# Mutating a nanobody against an Mrr domain protein

A lone glutamate stands out on the surface that this nanobody addresses: it is the only acidic residue in a largely helical patch rich in alanine, glycine and proline. The target is a type IV restriction endonuclease Mrr domain-containing protein, and the binder is a VHH of 118 residues.

The target sequence is: MADREKIKAFVQDVLGCGCAEEVFKVIELRHKRKGDVKYDRINIGNRLLVYVLRADDPAFIGEELPGMLSEGLKERDSGGFNRFRLVLATGVPSAGVAATNAYKATGLADDRLFLHVVHPAQIKF

The starting nanobody is: QVQLQESGGGLVQAGGSLRLSCAGSGRTFSLMAMAWFRQAPGKEREFVSSIVWRSGFTVYRDSVKGRFTIARDNAANAVYLQMNSLKPEDTAVYYCAAVDRRSYDLYWGQGTQVTVSS

Folding the sequences together gives this model.
């Protein structure tokens, strides 16, 4: 229950979502895994899909991020979500560099996909 | 320091094929990912294809899927783009890009011209 308000605050304040208040009536969090990658799957109002990855190893992130982006894009499109946001939570600067450059090199970007690199302290849930 | 060199460009008739190559020249260079982009005159640079080096995970721009194949050659430390069923709209300068495994920096080649005549 406390997690709902923390998730909403994160989406609004850290991710910058301008979602209407009624969209936040649905907030679902699931802890998921794809192979060796653990992530939180967040559904906001059946309109915003968010994956949160917590990882510090730049090689792991650079190698696994393209697959995670592809997974989220597939779910966004098949599930009817308007946007997909992939969040990498790391305190390691080189992990952020690896994520950003892997993202640029994958060609998966479109105008409804966003990569966020945030510090773990910005996530309260 | 990593330098990327493309080769294999040229003039080809529509329906023909070309194979582009891209290799890095640094001895300590290790590949995490490589990609092909292209830019036609007066247009923005656009993604063509990419490959994650270790896993082999590939991505293709929709308009080239089924016609182009990206492949790696571990022995040559190189990536190739096999371009089949070429169309005049494939005419562009093709650029190689790579993410280095050691620094995670993104590097660009100087480009190779591909011209497809009707």
């Amino acid at each position: 229950m406390a997690d709902r308000e923390k998730i909403k605050a994160f989406v609004q304040d850290v991710l910058g979502c301008g979602c209407a208040e009624e969209v936040f009536k649905v907030i679902e969090l699931r802890h998921k895994r794809k192979g060796d990658v653990k992530y939180d799957r967040i559904n906001i109002g059946n309109r915003l899909l968010v994956y949160v990855l917590r990882a510090d190893d730049p090689a792991f992130i650079g190698e696994e991020l393209p697959g995670m982006l592809s997974e989220g894009l597939k779910e966004r499109d098949s599930g009817g979500f308007n946007r997909f946001r992939l969040v990498l939570a790391t305190g390691v600067p080189s992990a952020g560099v690896a994520a950003t450059n892997a993202y640029k090199a994958t060609g998966l970007a479109d105008d409804r996909l966003f990569l966020h690199v945030v510090h773990p302290a910005q996530i309260k849930f | 320091q990593v330098q990327l060199q493309e080769s294999g460009g040229g003039l080809v008739q529509a329906g023909g094929s070309l194979r582009l190559s891209c290799a890095g020249s640094g001895r300590t260079f290790s590949l995490m990912a490589m990609a092909w982009f292209r830019q036609a005159p007066g247009k923005e640079r656009e993604f063509v294809s990419s490959i994650v080096w270790r896993s082999g995970f590939t991505v293709y721009r929709d308009s080239v899927k089924g016609r182009f194949t990206i492949a790696r050659d571990n022995a040559a430390n190189a990536v190739y783009l096999q371009m089949n069923s070429l169309k005049p709209e494939d005419t562009a300068v093709y650029y190689c890009a790579a993410v280095d495994r050691r620094s995670y920096d993104l590097y660009w080649g100087q480009g190779t011209q591909v011209t497809v005549s009707s």

Numbering is sequential along each chain and follows no antibody scheme. All structures and effects described here are computed predictions, untested by experiment.

In the starting model, that glutamate, target E63, forms salt bridges with binder R54 and R101. The binder's CDR2 region covers target P66 and the stretch from T106 to L108, while CDR3 lies along the target helix bearing N101. Each variant is built from, and compared with, the best design so far, called the incumbent.

## Y104R

After Y104R, predicted binding to the target is greatly reduced. Binder Y104, in CDR3, rests against target P58, S94 and A98 and makes a backbone hydrogen bond to target N101. With arginine the complex cannot be modelled reliably, perhaps because a flexible, charged chain is a poor substitute for a ring on this uncharged surface.

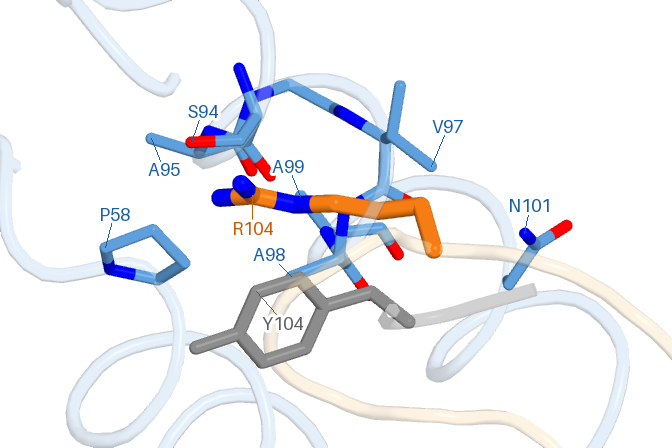
Y104R laid onto the earlier pose near target P58, S94, A98 and N101, with the old side chain gray, the new one orange and target residues blue. These views use one predicted model apiece and draw its polar contacts as dashes; a bond that most other predictions lack is treated as absent in the text.

## V52T+V59D

With V52T+V59D, the binder is expected to show a large loss in affinity relative to the incumbent. The two CDR2 valines contact target P66 and L108, respectively, and the variant has no dependable placement. Adding polarity against nonpolar partners is a plausible cause, although neither mutation can be blamed alone.

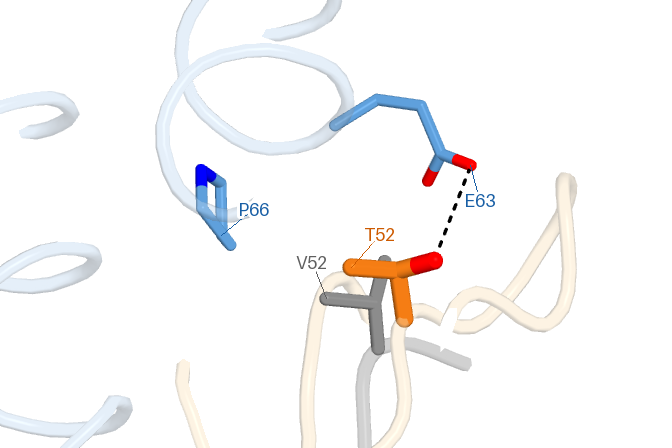
V52T beside target E63 and P66.

## S50A

For S50A, predicted binding deteriorates sharply relative to the incumbent. Binder S50, in CDR2, sits against target T106 and hydrogen-bonds to its backbone. Alanine lacks the necessary hydroxyl, which may explain why the modelled binding mode becomes uncertain.

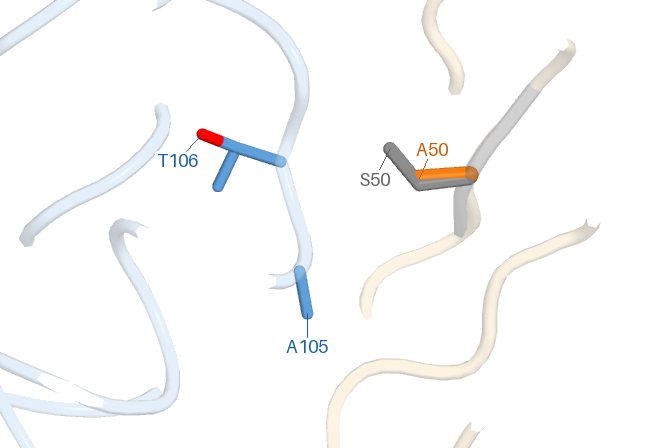
S50A laid onto the earlier pose, with target A105 and T106.

## W53I+D105G

The W53I+D105G binder is predicted to outperform the incumbent, and both mutations are carried forward. Neither tryptophan nor isoleucine at CDR2 position 53 keeps steady contact with the target. In CDR3, D105 grazes target V97 and N101, whereas glycine grazes only N101. The salt bridge from binder R54 to target E63 is also lost. These contacts do not explain the gain, and the credit cannot be divided between the mutations.

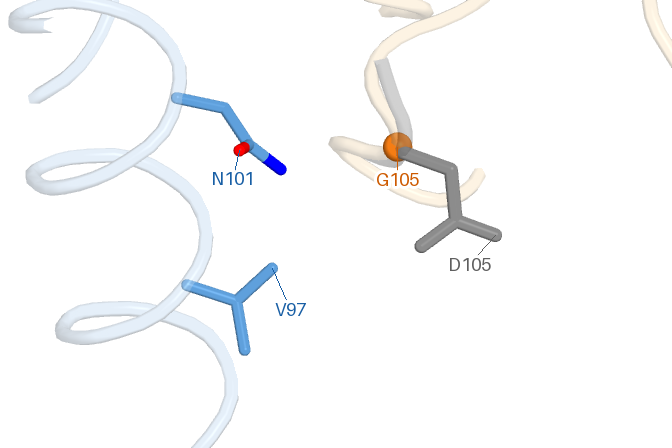
D105G beside target V97 and N101.

## M32L

M32L is best called neutral for predicted binding, and it is not retained. The CDR1 methionine lies against target A59 and G62; leucine meets A59 and E63 instead, and binder R54 regains its salt bridge to E63. A nonpolar side chain of similar size appears to serve equally well.

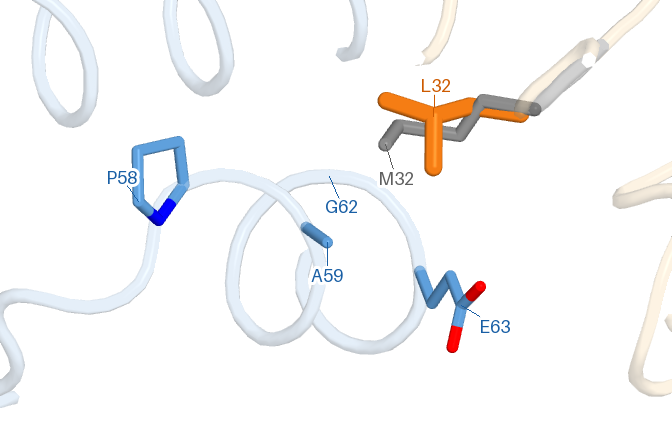
M32L among target P58, A59, G62 and E63.

## F57Y+Y104Q

Against the incumbent, the F57Y+Y104Q variant loses heavily on predicted affinity. At CDR2 position 57, tyrosine keeps target P66 and S70, gives up G67 and adds a hydrogen bond to S70. In CDR3, glutamine preserves the backbone bond to target N101 and contact with P58 and A98, but loses A59 and S94, both reached by the incumbent's Y104. This smaller footprint may be costly, though the pair alone cannot establish that.

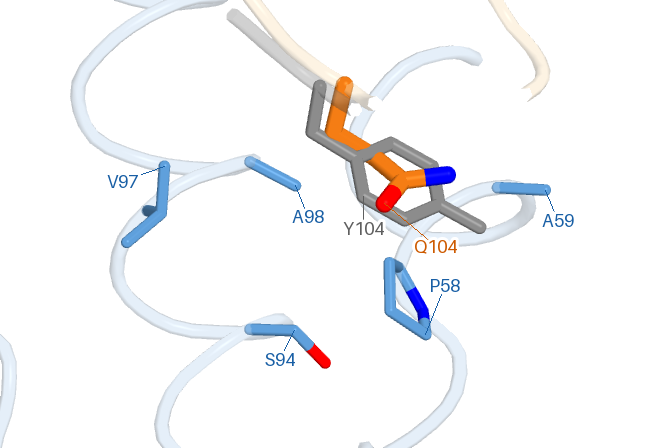
Y104Q with target P58, A59, S94 and A98.

## R54N+G105Q

Predicted binding after R54N+G105Q is essentially unchanged, so the incumbent stays. The CDR2 asparagine still contacts target E63 and adds a hydrogen bond to it, while the CDR3 glutamine only brushes target V97 and N101. Elsewhere, binder A35 gains contact with target A105, and binder Y104 loses target S94. In this combination, a positive charge at binder position 54 seems dispensable.

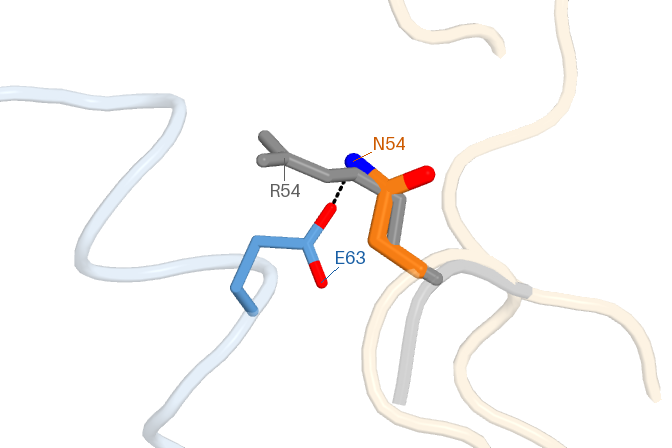
R54N beside target E63.

## M32I+Y104R

After M32I+Y104R, the binder is expected to show a steep drop in affinity. The CDR1 isoleucine keeps target G62 but trades A59 for E63. The CDR3 arginine also loses target A59, while retaining the tyrosine's other contacts. Binder R54 recovers its salt bridge, and binder S50 loses its bond to target T106. The result agrees with that of Y104R alone and suggests that reaching similar neighbours does not reproduce the fit of a ring.

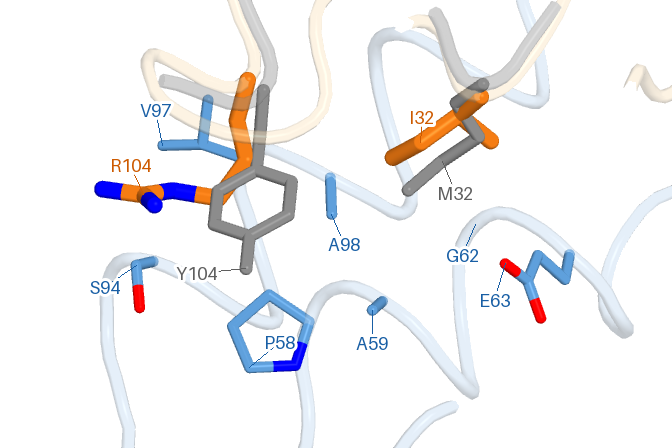
M32I+Y104R with target P58, A59, G62, E63, S94 and A98.

## M32S+Y104R

Relative to the incumbent, modelled binding deteriorates severely with M32S+Y104R. The mutations replace two side chains that converge on target A59, and no trustworthy arrangement of the complex emerges. Because Y104R is already damaging in the predictions, the serine's share is unclear.

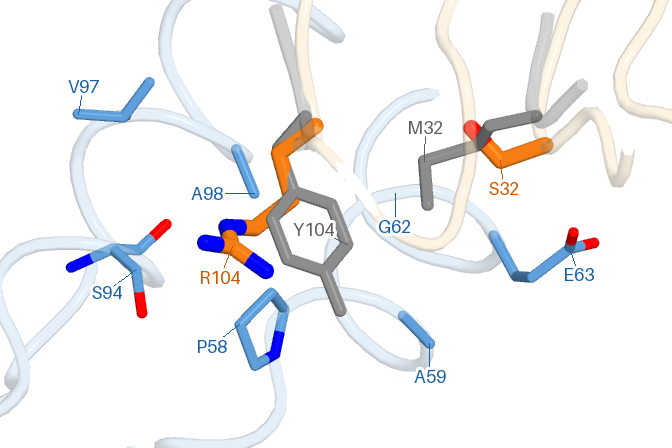
M32S+Y104R with target P58, A59, G62, E63, S94 and A98.

## Y104I

The Y104I binder is predicted to underperform the incumbent. Isoleucine keeps the backbone bond to target N101 and touches S94, V97 and A98, but no longer reaches P58 or A59. Target E63 gains a contact with binder M32 and a salt bridge with binder R54, without making up the loss. Hydrophobicity alone seems insufficient: the short, branched chain covers one target helix where the ring spans two.

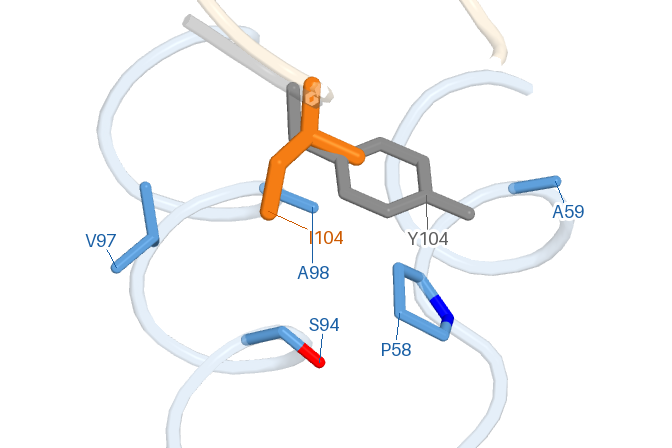
Y104I among target P58, A59, S94, V97 and A98.

## A33I

A33I can be called a winner for predicted binding, and it joins W53I+D105G in the incumbent. Alanine at this CDR1 position has no lasting target contact, whereas isoleucine reaches target A102. The larger side chain probably fills space over that small residue and buries more nonpolar surface. The gain comes despite loss of the hydrogen bond between binder S50 and target T106, so that bond is evidently not required in every background.

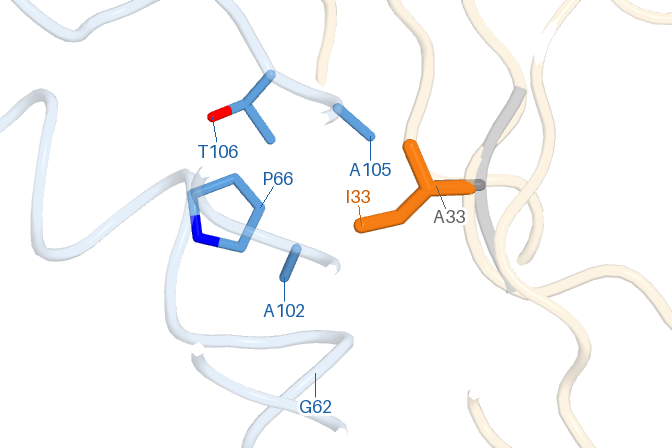
A33I among target G62, P66, A102, A105 and T106.

## Y104F

Against the incumbent, the Y104F variant ties on computed affinity, and tyrosine is kept. Phenylalanine preserves the contacts with target P58, A59, S94 and A98, along with the backbone bond to N101. Since only the hydroxyl is removed, the aromatic ring is the likely source of this position's contribution.

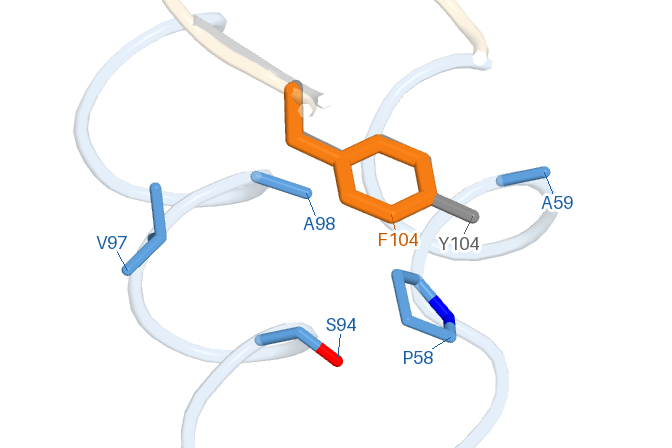
Y104F with target P58, A59, S94 and A98.

## L106H

After L106H, predicted binding is strongly reduced. Binder L106, in CDR3, lies against target N101 and K104, and with histidine the model finds no reliable docking. Although both partners have polar ends, leucine may be covering their carbon stems, a role for which a polar ring is less suited.

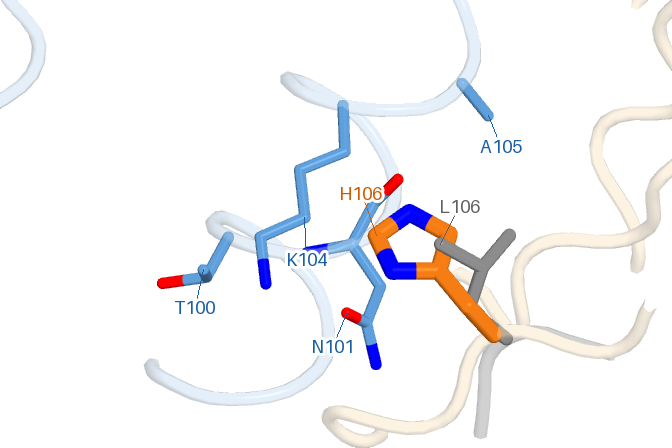
L106H laid onto the earlier pose, with target T100, N101, K104 and A105.

## F57Y

With F57Y, the binder is expected to show parity in affinity with the incumbent, which remains in place. Both rings contact target P66 and G67, and tyrosine adds a hydrogen bond to S70. That bond may merely repay the cost of taking the hydroxyl out of water. This tolerance points to Y104Q as the likelier liability in F57Y+Y104Q, although the background has since changed.

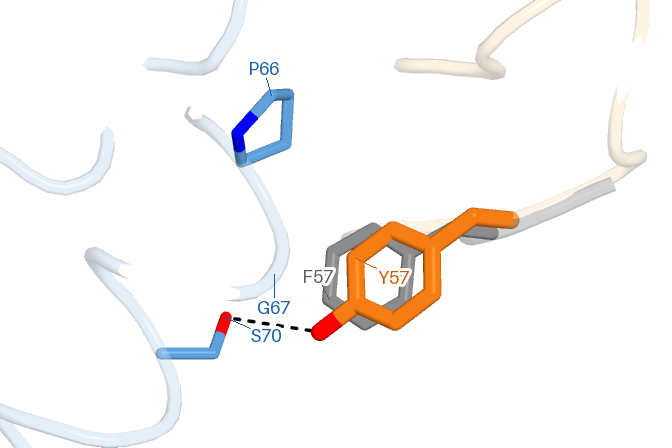
F57Y beside target P66, G67 and S70.

## V52F+V99F

For V52F+V99F, predicted binding falls far below that of the incumbent. In CDR2, F52 keeps target P66 but exchanges E63 for T106. In CDR3, F99 adds target G62 and A102 to the valine's contact with N101. Binder I33 shifts from target A102 to P66 and A105, binder F37 picks up target K104, and binder F57 loses target P66 and G67. Together, the two rings appear to crowd the interface, making new contacts by displacing useful ones.

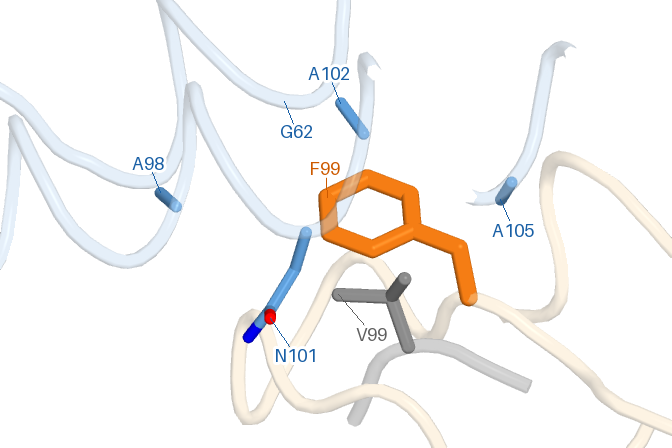
V99F among target G62, A98, N101, A102 and A105.

## M32S

Assessed alone, M32S is predicted to underperform the incumbent. Methionine reaches target A59 and G62, while serine holds no stable contact with the target. It is probably too short and polar to cover this stretch of helix.

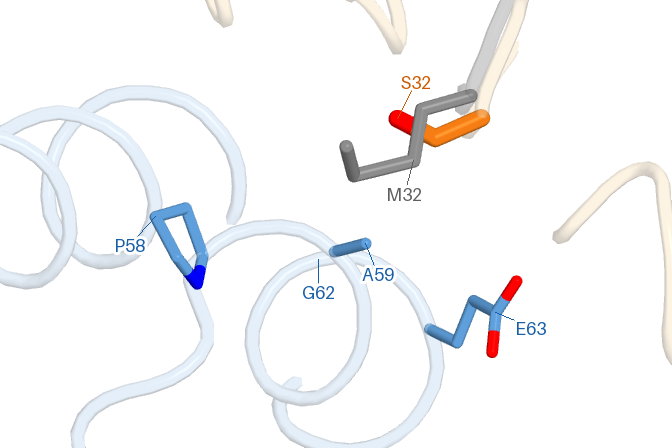
M32S with target P58, A59, G62 and E63.

## The final design: A33I+W53I+D105G

The best design overall carries A33I+W53I+D105G and is predicted to bind far better than the starting nanobody. Its interface is modelled with confidence and includes salt bridges from both binder R54 and R101 to target E63.

Its sequence is: QVQLQESGGGLVQAGGSLRLSCAGSGRTFSLMIMAWFRQAPGKEREFVSSIVIRSGFTVYRDSVKGRFTIARDNAANAVYLQMNSLKPEDTAVYYCAAVDRRSYGLYWGQGTQVTVSS

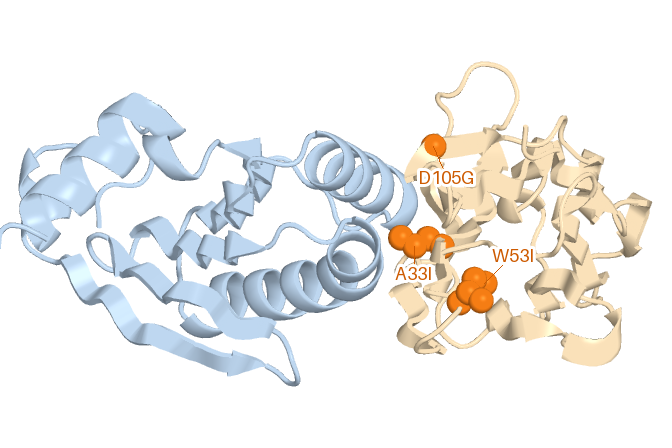
The whole final complex, with the target pale blue, the binder pale orange and the side chains changed by A33I+W53I+D105G as orange spheres.

## What the target wants from a binder

The predictions favor nonpolar side chains sized to fit a surface of small residues. Binder position 104 does best with tyrosine or phenylalanine, spanning from target P58 and A59 to S94 and A98. In CDR1, the models favor methionine or leucine at position 32 and isoleucine at position 33, over target A102. Binder position 57 accepts either phenylalanine or tyrosine against target P66, and binder position 106 prefers leucine to histidine. The binder pair I53 and G105 is also favored, for reasons the contacts do not reveal.

Added polar contacts bring less: new hydrogen bonds to target S70 or E63 come with no predicted gain. Binder S50 is nevertheless worth keeping, since alanine fares badly in the starting background. Binder F47, against target T106 and G107, and binder R101, paired with target E63, also support the modelled interface, although no variant probes them.

The predictions disfavor arginine or isoleucine at binder position 104, probably glutamine there too, and serine at position 32. They also favor leaving the binder's valines at 52, 59 and 99 intact, avoiding both the polarity of V52T+V59D and the bulk of V52F+V99F.